# An antibody Fv against a cupin loop surface

The surface covered by this antibody Fv consisted mostly of loops, with a small helical patch, and mixed charged side chains with exposed valine, leucine and proline. It belonged to a mannose-6-phosphate isomerase-like protein of the cupin superfamily, from Actinomycetota. All structures and binding effects described here were predicted by computation, not measured.

Target sequence: MNQNVVSDSADVYPAKFVSKPWGREMIFAEIDDLYVGKVLYVNAGESLSLQLHNEKTETICVVAGRGRLEFGSDPDALEGAAFGPGDVVHLPAGVLHRLSAEENLVVAEVSTAFSGWRDDVVRVDDRYGRSGTTAP

Starting Fv: VH: QVQLQQSGPELVKPGASVKISCKASGYTFTDYYMNWVKQRPGQGLEWIGRINPDTGYTNYSEKFKGKATLTADKSSSTAYMHLSSLTSVDSAVYFCARQGSESVETQVMDYWGQGTSVTVSS VL: DILLTQSPAILSVSPGERVSLSCRASQSVLGVLHWYQQRTNGSPRPLIKYRSTLESGIPSRFSGSGSGTDFTLNINSVESEDIADYFCQQMLQLPYTFGAGTKLELK

Here is the predicted structure of the unmutated complex.
């Protein structure tokens, strides 16, 4: 059974926001078994953890700002590229990646919504080092 | 102060079931996975499974599918593990251990309960 | 499943000695390798996360290193309070797995 964000008819509603150590994300689509859609707002000077997904695949595109994307299969030998408006990258399952913002960065993300997608992240470092706390 | 307080020791007969509780305090319960780990005397640690208390989503080690059932009660900040059809190999100490979820970046099992001893006597 | 092999199984030491405990994974864990200490009748506690990051409150005599499949926990100068079992753990993928442990005992 498909679980849509909305009712069986078209309607307009506010998106869902989630606070992160590096900024925040806006979730605008959560269609189980189909797709997830998000916008990431990454504050200048912040970065996401180096991470991978075991099953999720995703595609990300810079909408505004400037940053850097590191990626690869070996955490000790990552490739890197400048990542600016209109740049797109597809990240298959198992590919390490880290997004860093040089300016306030706005990134659109779409990804697969398999069962368990909300829990499918493996962080291979812990930039913010939080233990025993909750943080907005 | 983060604490995980587990229910007391269980002595049961073969074929019985037990339900072990793990009451969390000192943190936001729904921001962390709860893991369960088995330790038999003189043996290492075995991961049983984990639950996302916010969503109820579970993952189990294949070895424990059908043996263990994980649940969580948000209102009491308590995780539960139900073990069914107990035999002597199920005699062990069982730990709960928290792990940061998507909203918390730490992935280590940073706080552990005191352990619950389950003894299955023939 | 990722198998973690710890060696030695038992290590007898005197206070002040430097010791090294080994953990080898059956495949790369990409540095998602943690170390835990468990004293007799106690619960495991984390010592080192992500192969080399010391947990808060853990004495600096503990350190970790390694990459890929080979990891080491070092205790620079063993103290009597360090007598315990030590476990490595991978959390790269489910199921999470532990090594069988190294028992550190006083000679």

Antibody residues carry the prefix H: or L: for the heavy or light chain, and target residues carry none. Numbering is sequential along each chain. Each mutant was built on, and compared with, the working design, meaning the best one up to that point.

## The rim and the acidic residues Asp76 and Asp119

H:Tyr32Arg replaced a CDR-H1 tyrosine that only grazed the target's Gly132. The mutant ranked far worse and could not be placed on the target with confidence. So faint a contact hardly explained the loss, although the ring may have supported its own loop.

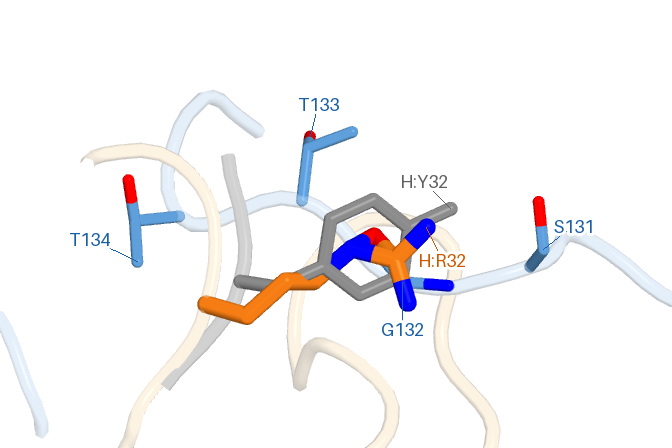
H:Tyr32Arg beside target Ser131 to Thr134, with the old side chain in gray, the new one in orange and target residues in blue. Throughout, dashed lines are the polar contacts of just the one model drawn; the text follows the consensus of the predictions, so the two can differ.

H:Asp31Lys reversed the charge of the neighboring residue, which had no stable contact with the target. Predicted binding was much weaker. No reliable complex emerged, and the contacts offered no explanation.

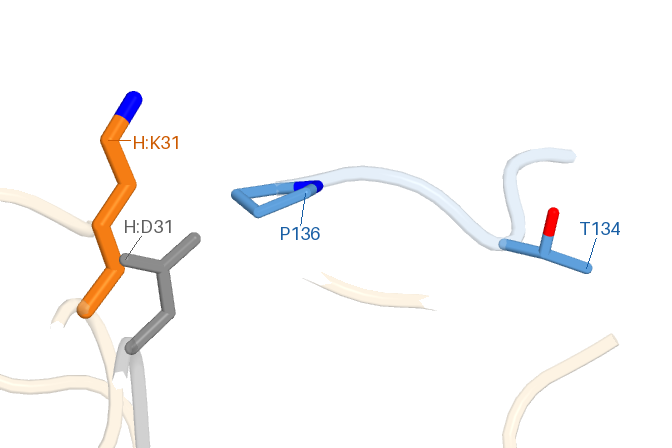
H:Asp31Lys with target Thr134 and Pro136.

L:Glu55Val removed a CDR-L2 carboxylate that likewise had no regular partner on the target. The mutation was predicted to be advantageous and entered the working design. Valine made no lasting contact either, so any benefit was presumably indirect, perhaps from less negative charge facing an aspartate-rich surface.

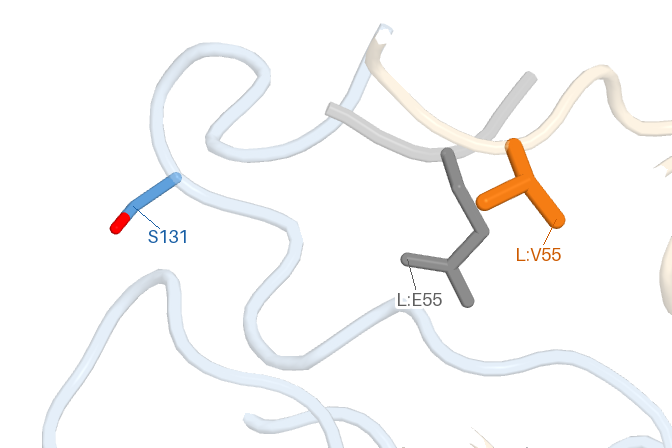
L:Glu55Val with target Ser131.

L:Arg51Phe exchanged a CDR-L2 arginine that formed a salt bridge with Asp76. It was predicted to be severely damaging, and the binding mode became uncertain. A phenyl ring cannot pair with a carboxylate, which made the lost bridge the likely cause.

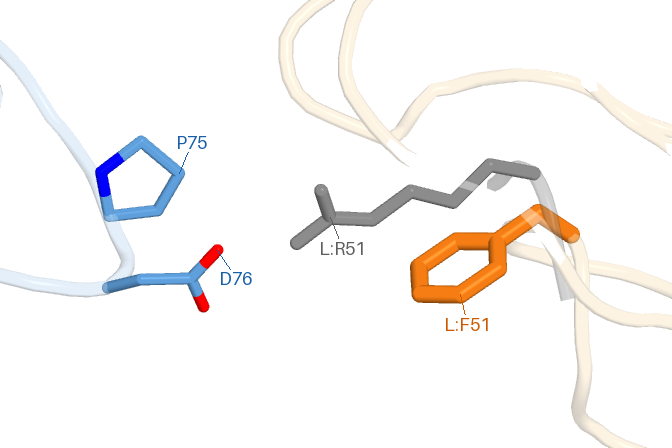
L:Arg51Phe near target Pro75 and Asp76.

H:Tyr33Phe took the hydroxyl from a CDR-H1 ring that both lay against Asp119 and hydrogen-bonded to it. Predicted binding was stronger, and this mutant became the working design. Phenylalanine kept the packing, while H:Asn52 gained packing against Asp119 and L:Leu30 against Pro75. The hydrogen bond was apparently dispensable, and the smaller side chain may have allowed a closer fit.

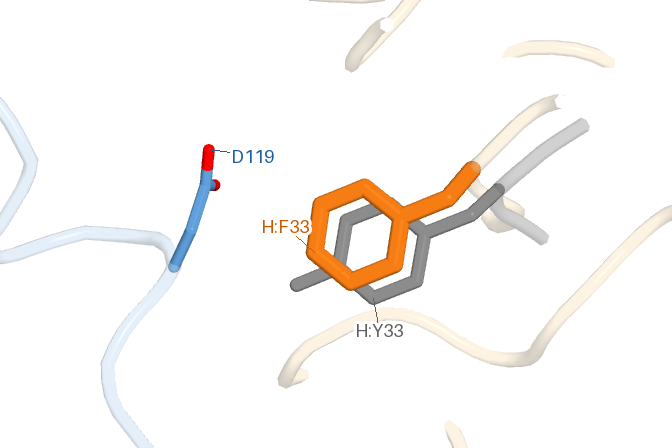
H:Tyr33Phe beside target Asp119.

## CDR-H3 and the backbone around Arg123

H:Val104Thr put a polar group on a residue whose backbone hydrogen-bonded to Arg123. The mutant ranked worse. That bond survived, and the backbone of H:Glu102 gained one to Lys20, so the contacts did not account for the decline.

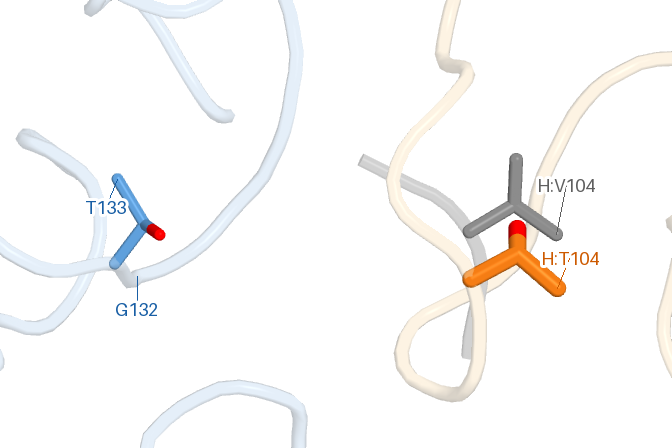
H:Val104Thr with target Gly132 and Thr133.

H:Gln107Tyr and L:Leu30Pro were made together. The glutamine had hydrogen-bonded to the backbone of Val121 and Arg123 and rested against Arg123, while the CDR-L1 leucine touched Pro75. The pair was predicted to be highly damaging. Proline still met Pro75, but tyrosine merely leaned on Val122, and H:Glu105 lost its salt bridge to Arg123. The missing polar interactions were a plausible cause, though neither mutation was tested alone.

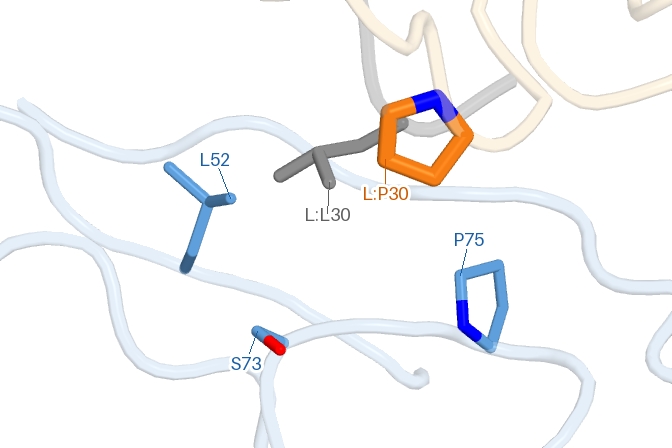
L:Leu30Pro with target Leu52, Ser73 and Pro75.

## The helical patch and the nonpolar residues

H:Asn52Arg lengthened a CDR-H2 residue that hydrogen-bonded to and packed against Asp119 in the helical patch. Predicted binding was far weaker, with no dependable placement of the Fv. Although arginine can pair with aspartate, it was probably too long for a space that suited a short amide.

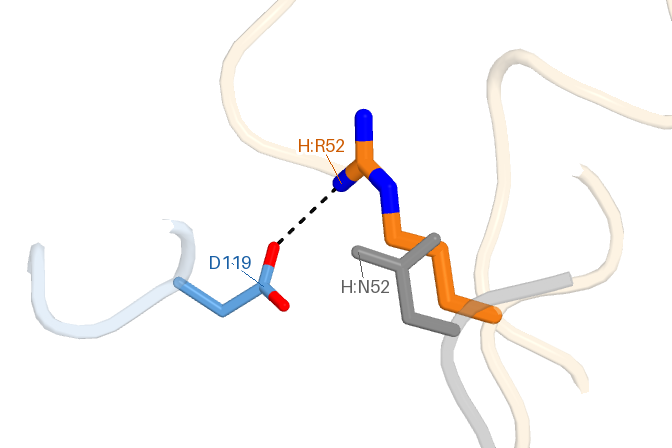
H:Asn52Arg beside target Asp119.

L:Leu92Ile moved the branch point of a CDR-L3 residue that touched the target's Leu52 and bonded through its own backbone to Asn54. The mutation was predicted to be tolerated, but brought no clear gain and was not kept. Both contacts persisted, suggesting that either aliphatic shape could serve.

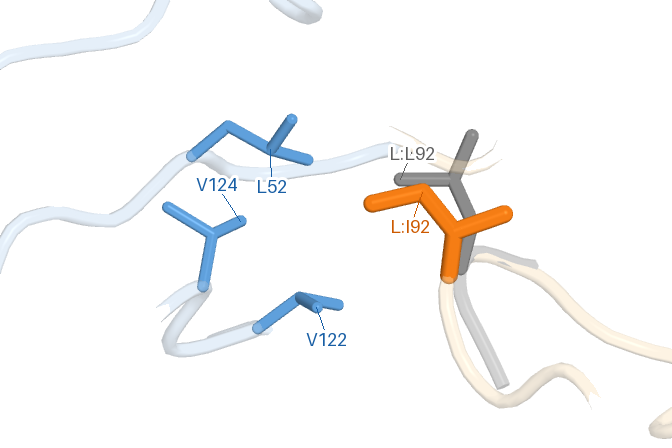
L:Leu92Ile with target Leu52, Val122 and Val124.

H:Thr55Ser trimmed a methyl group from a CDR-H2 residue without a consistent target contact. The ranking was essentially unchanged, and threonine stayed. Serine found no partner either, as might be expected at a peripheral site, although the H:Glu102 backbone gained a bond to Lys20.

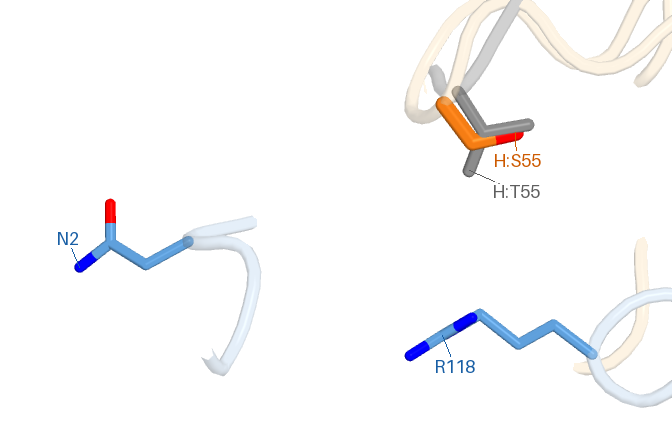
H:Thr55Ser with target Asn2 and Arg118.

L:Val32Phe enlarged a CDR-L1 side chain seated against Val122 and Val124. This mutant ranked far worse and gave no trustworthy complex. The small valine probably filled the available space already, leaving no room for a ring.

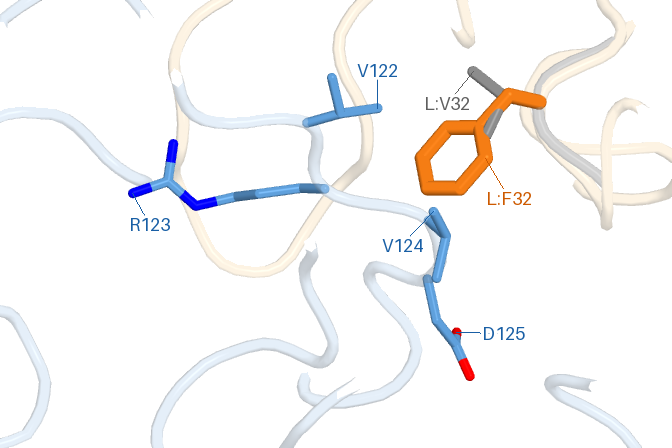
L:Val32Phe, overlaid on the working design's pose, with target Val122 to Asp125.

H:Met34Ile and L:Met91Leu replaced two methionines, the first without a stable target contact and the second just brushing Val122. Together they were predicted to be advantageous, and both joined the working design. The new residues engaged the target no more than the old, and L:Leu30 lost its contact with Pro75. Less flexible side chains might have steadied the loops from within, but the contacts did not explain the gain, and neither mutation could be credited alone.

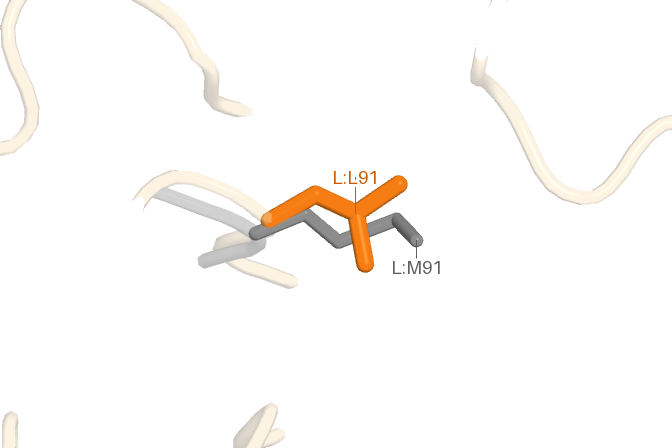
L:Met91Leu, with no target residue near enough to be drawn.

## The Val121 to Asp126 loop and its surroundings

L:Tyr50Lys replaced a CDR-L2 ring that lay across Val124, Asp125 and Asp126. Predicted binding was weaker. Lysine scarcely reached Asp125, and the Fv shifted. H:Val104 traded its backbone bond to Arg123 for packing against Arg123 and Asp125, the H:Ser101 backbone bonded to Arg123, and H:Glu102 moved away from Val121 and Glu25. Despite its acidity, this stretch seemed better served by a broad ring than by a flexible positive side chain.

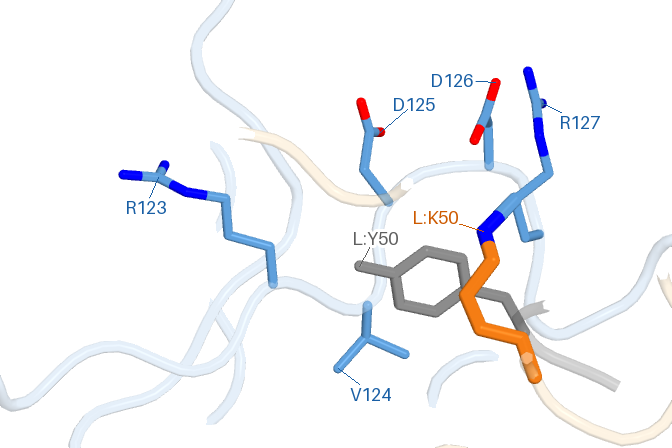
L:Tyr50Lys alongside target Arg123 to Arg127.

H:Asp31Thr and H:Gln107Phe altered, respectively, a residue with no regular target partner and the glutamine bonded to the backbone of Val121 and Arg123. The double mutant ranked worse. Threonine made no stable contact, and phenylalanine covered Val121 to Arg123 without hydrogen bonding. H:Glu102 gained a backbone bond to Lys20 and L:Tyr50 engaged Arg123, but the bonds from H:Tyr57 to Ser115 and H:Thr106 to Asp126 disappeared. As with tyrosine at H:107, aromatic packing seemed a poor substitute for the amide's bonds, although the accompanying mutation could have contributed.

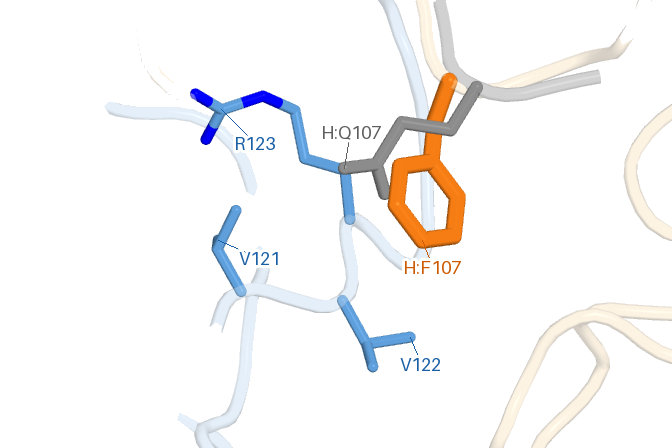
H:Gln107Phe with target Val121, Val122 and Arg123.

H:Thr28Leu made a CDR-H1 residue with no lasting target contact more hydrophobic. Predicted binding stayed about level, and the working design was retained. L:Leu30 regained Pro75, but the new leucine did not engage the target, which probably explained its lack of effect.

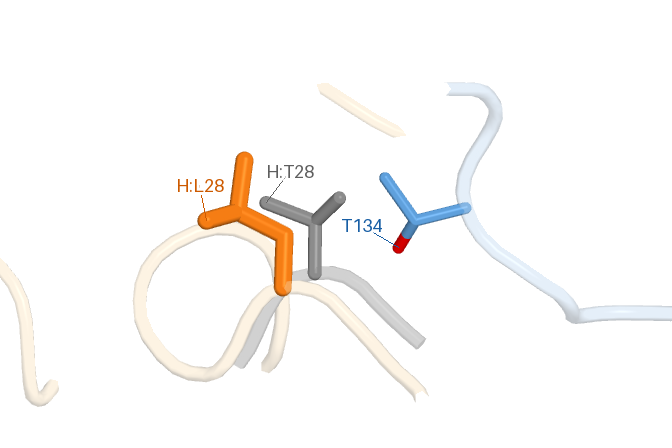
H:Thr28Leu with target Thr134.

## The interface as a whole

The best design carried H:Tyr33Phe, H:Met34Ile, L:Glu55Val and L:Met91Leu. It ranked far better than the starting Fv, and its interface was predicted with confidence.

Final Fv: VH: QVQLQQSGPELVKPGASVKISCKASGYTFTDYFINWVKQRPGQGLEWIGRINPDTGYTNYSEKFKGKATLTADKSSSTAYMHLSSLTSVDSAVYFCARQGSESVETQVMDYWGQGTSVTVSS VL: DILLTQSPAILSVSPGERVSLSCRASQSVLGVLHWYQQRTNGSPRPLIKYRSTLVSGIPSRFSGSGSGTDFTLNINSVESEDIADYFCQQLLQLPYTFGAGTKLELK

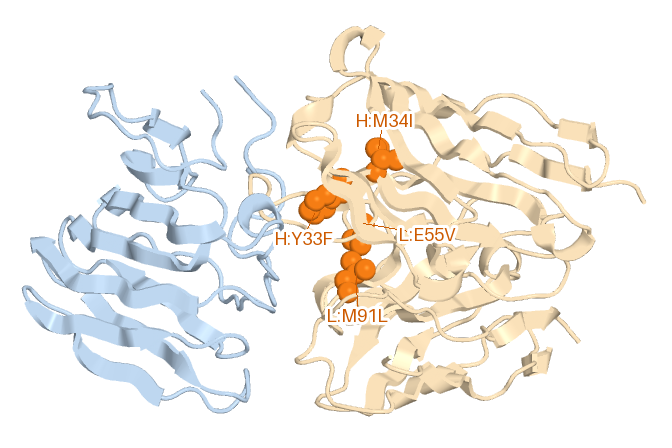
The final complex, with the target in pale blue, the Fv in pale orange and side chains that differ from the start as orange spheres.

The predictions favored a binder that followed the Val121 to Asp126 loop closely. An amide at H:107 and the backbones of H:Glu102 and H:Val104 supplied hydrogen bonds, a small hydrophobic residue at L:32 met Val122 and Val124, and an aromatic ring at L:50 covered Val124 to Asp126. H:Thr106 added a bond to Asp126. Complementary charges surrounded this core, pairing H:Glu102 with Lys20, H:Glu105 with Arg123, L:Lys49 with Asp126 and L:Arg51 with Asp76, although only the last pair was directly tested by mutation.

On the flanks, the favored arrangement placed phenylalanine at H:33 and a short amide at H:52 against Asp119, with the untested H:Tyr57 over Ser115 and Gly116, and leucine or isoleucine at L:92 against the target's Leu52. Gains came from modest changes that left the core contacts largely intact. The predictions argued against bulk at L:32 or H:52, loss of the charge at L:51, threonine at H:104 and, less certainly, rings at H:107. They also disfavored new lysines or arginines at all four positions tried (H:31, H:32, H:52 and L:50), even where a target aspartate lay close by.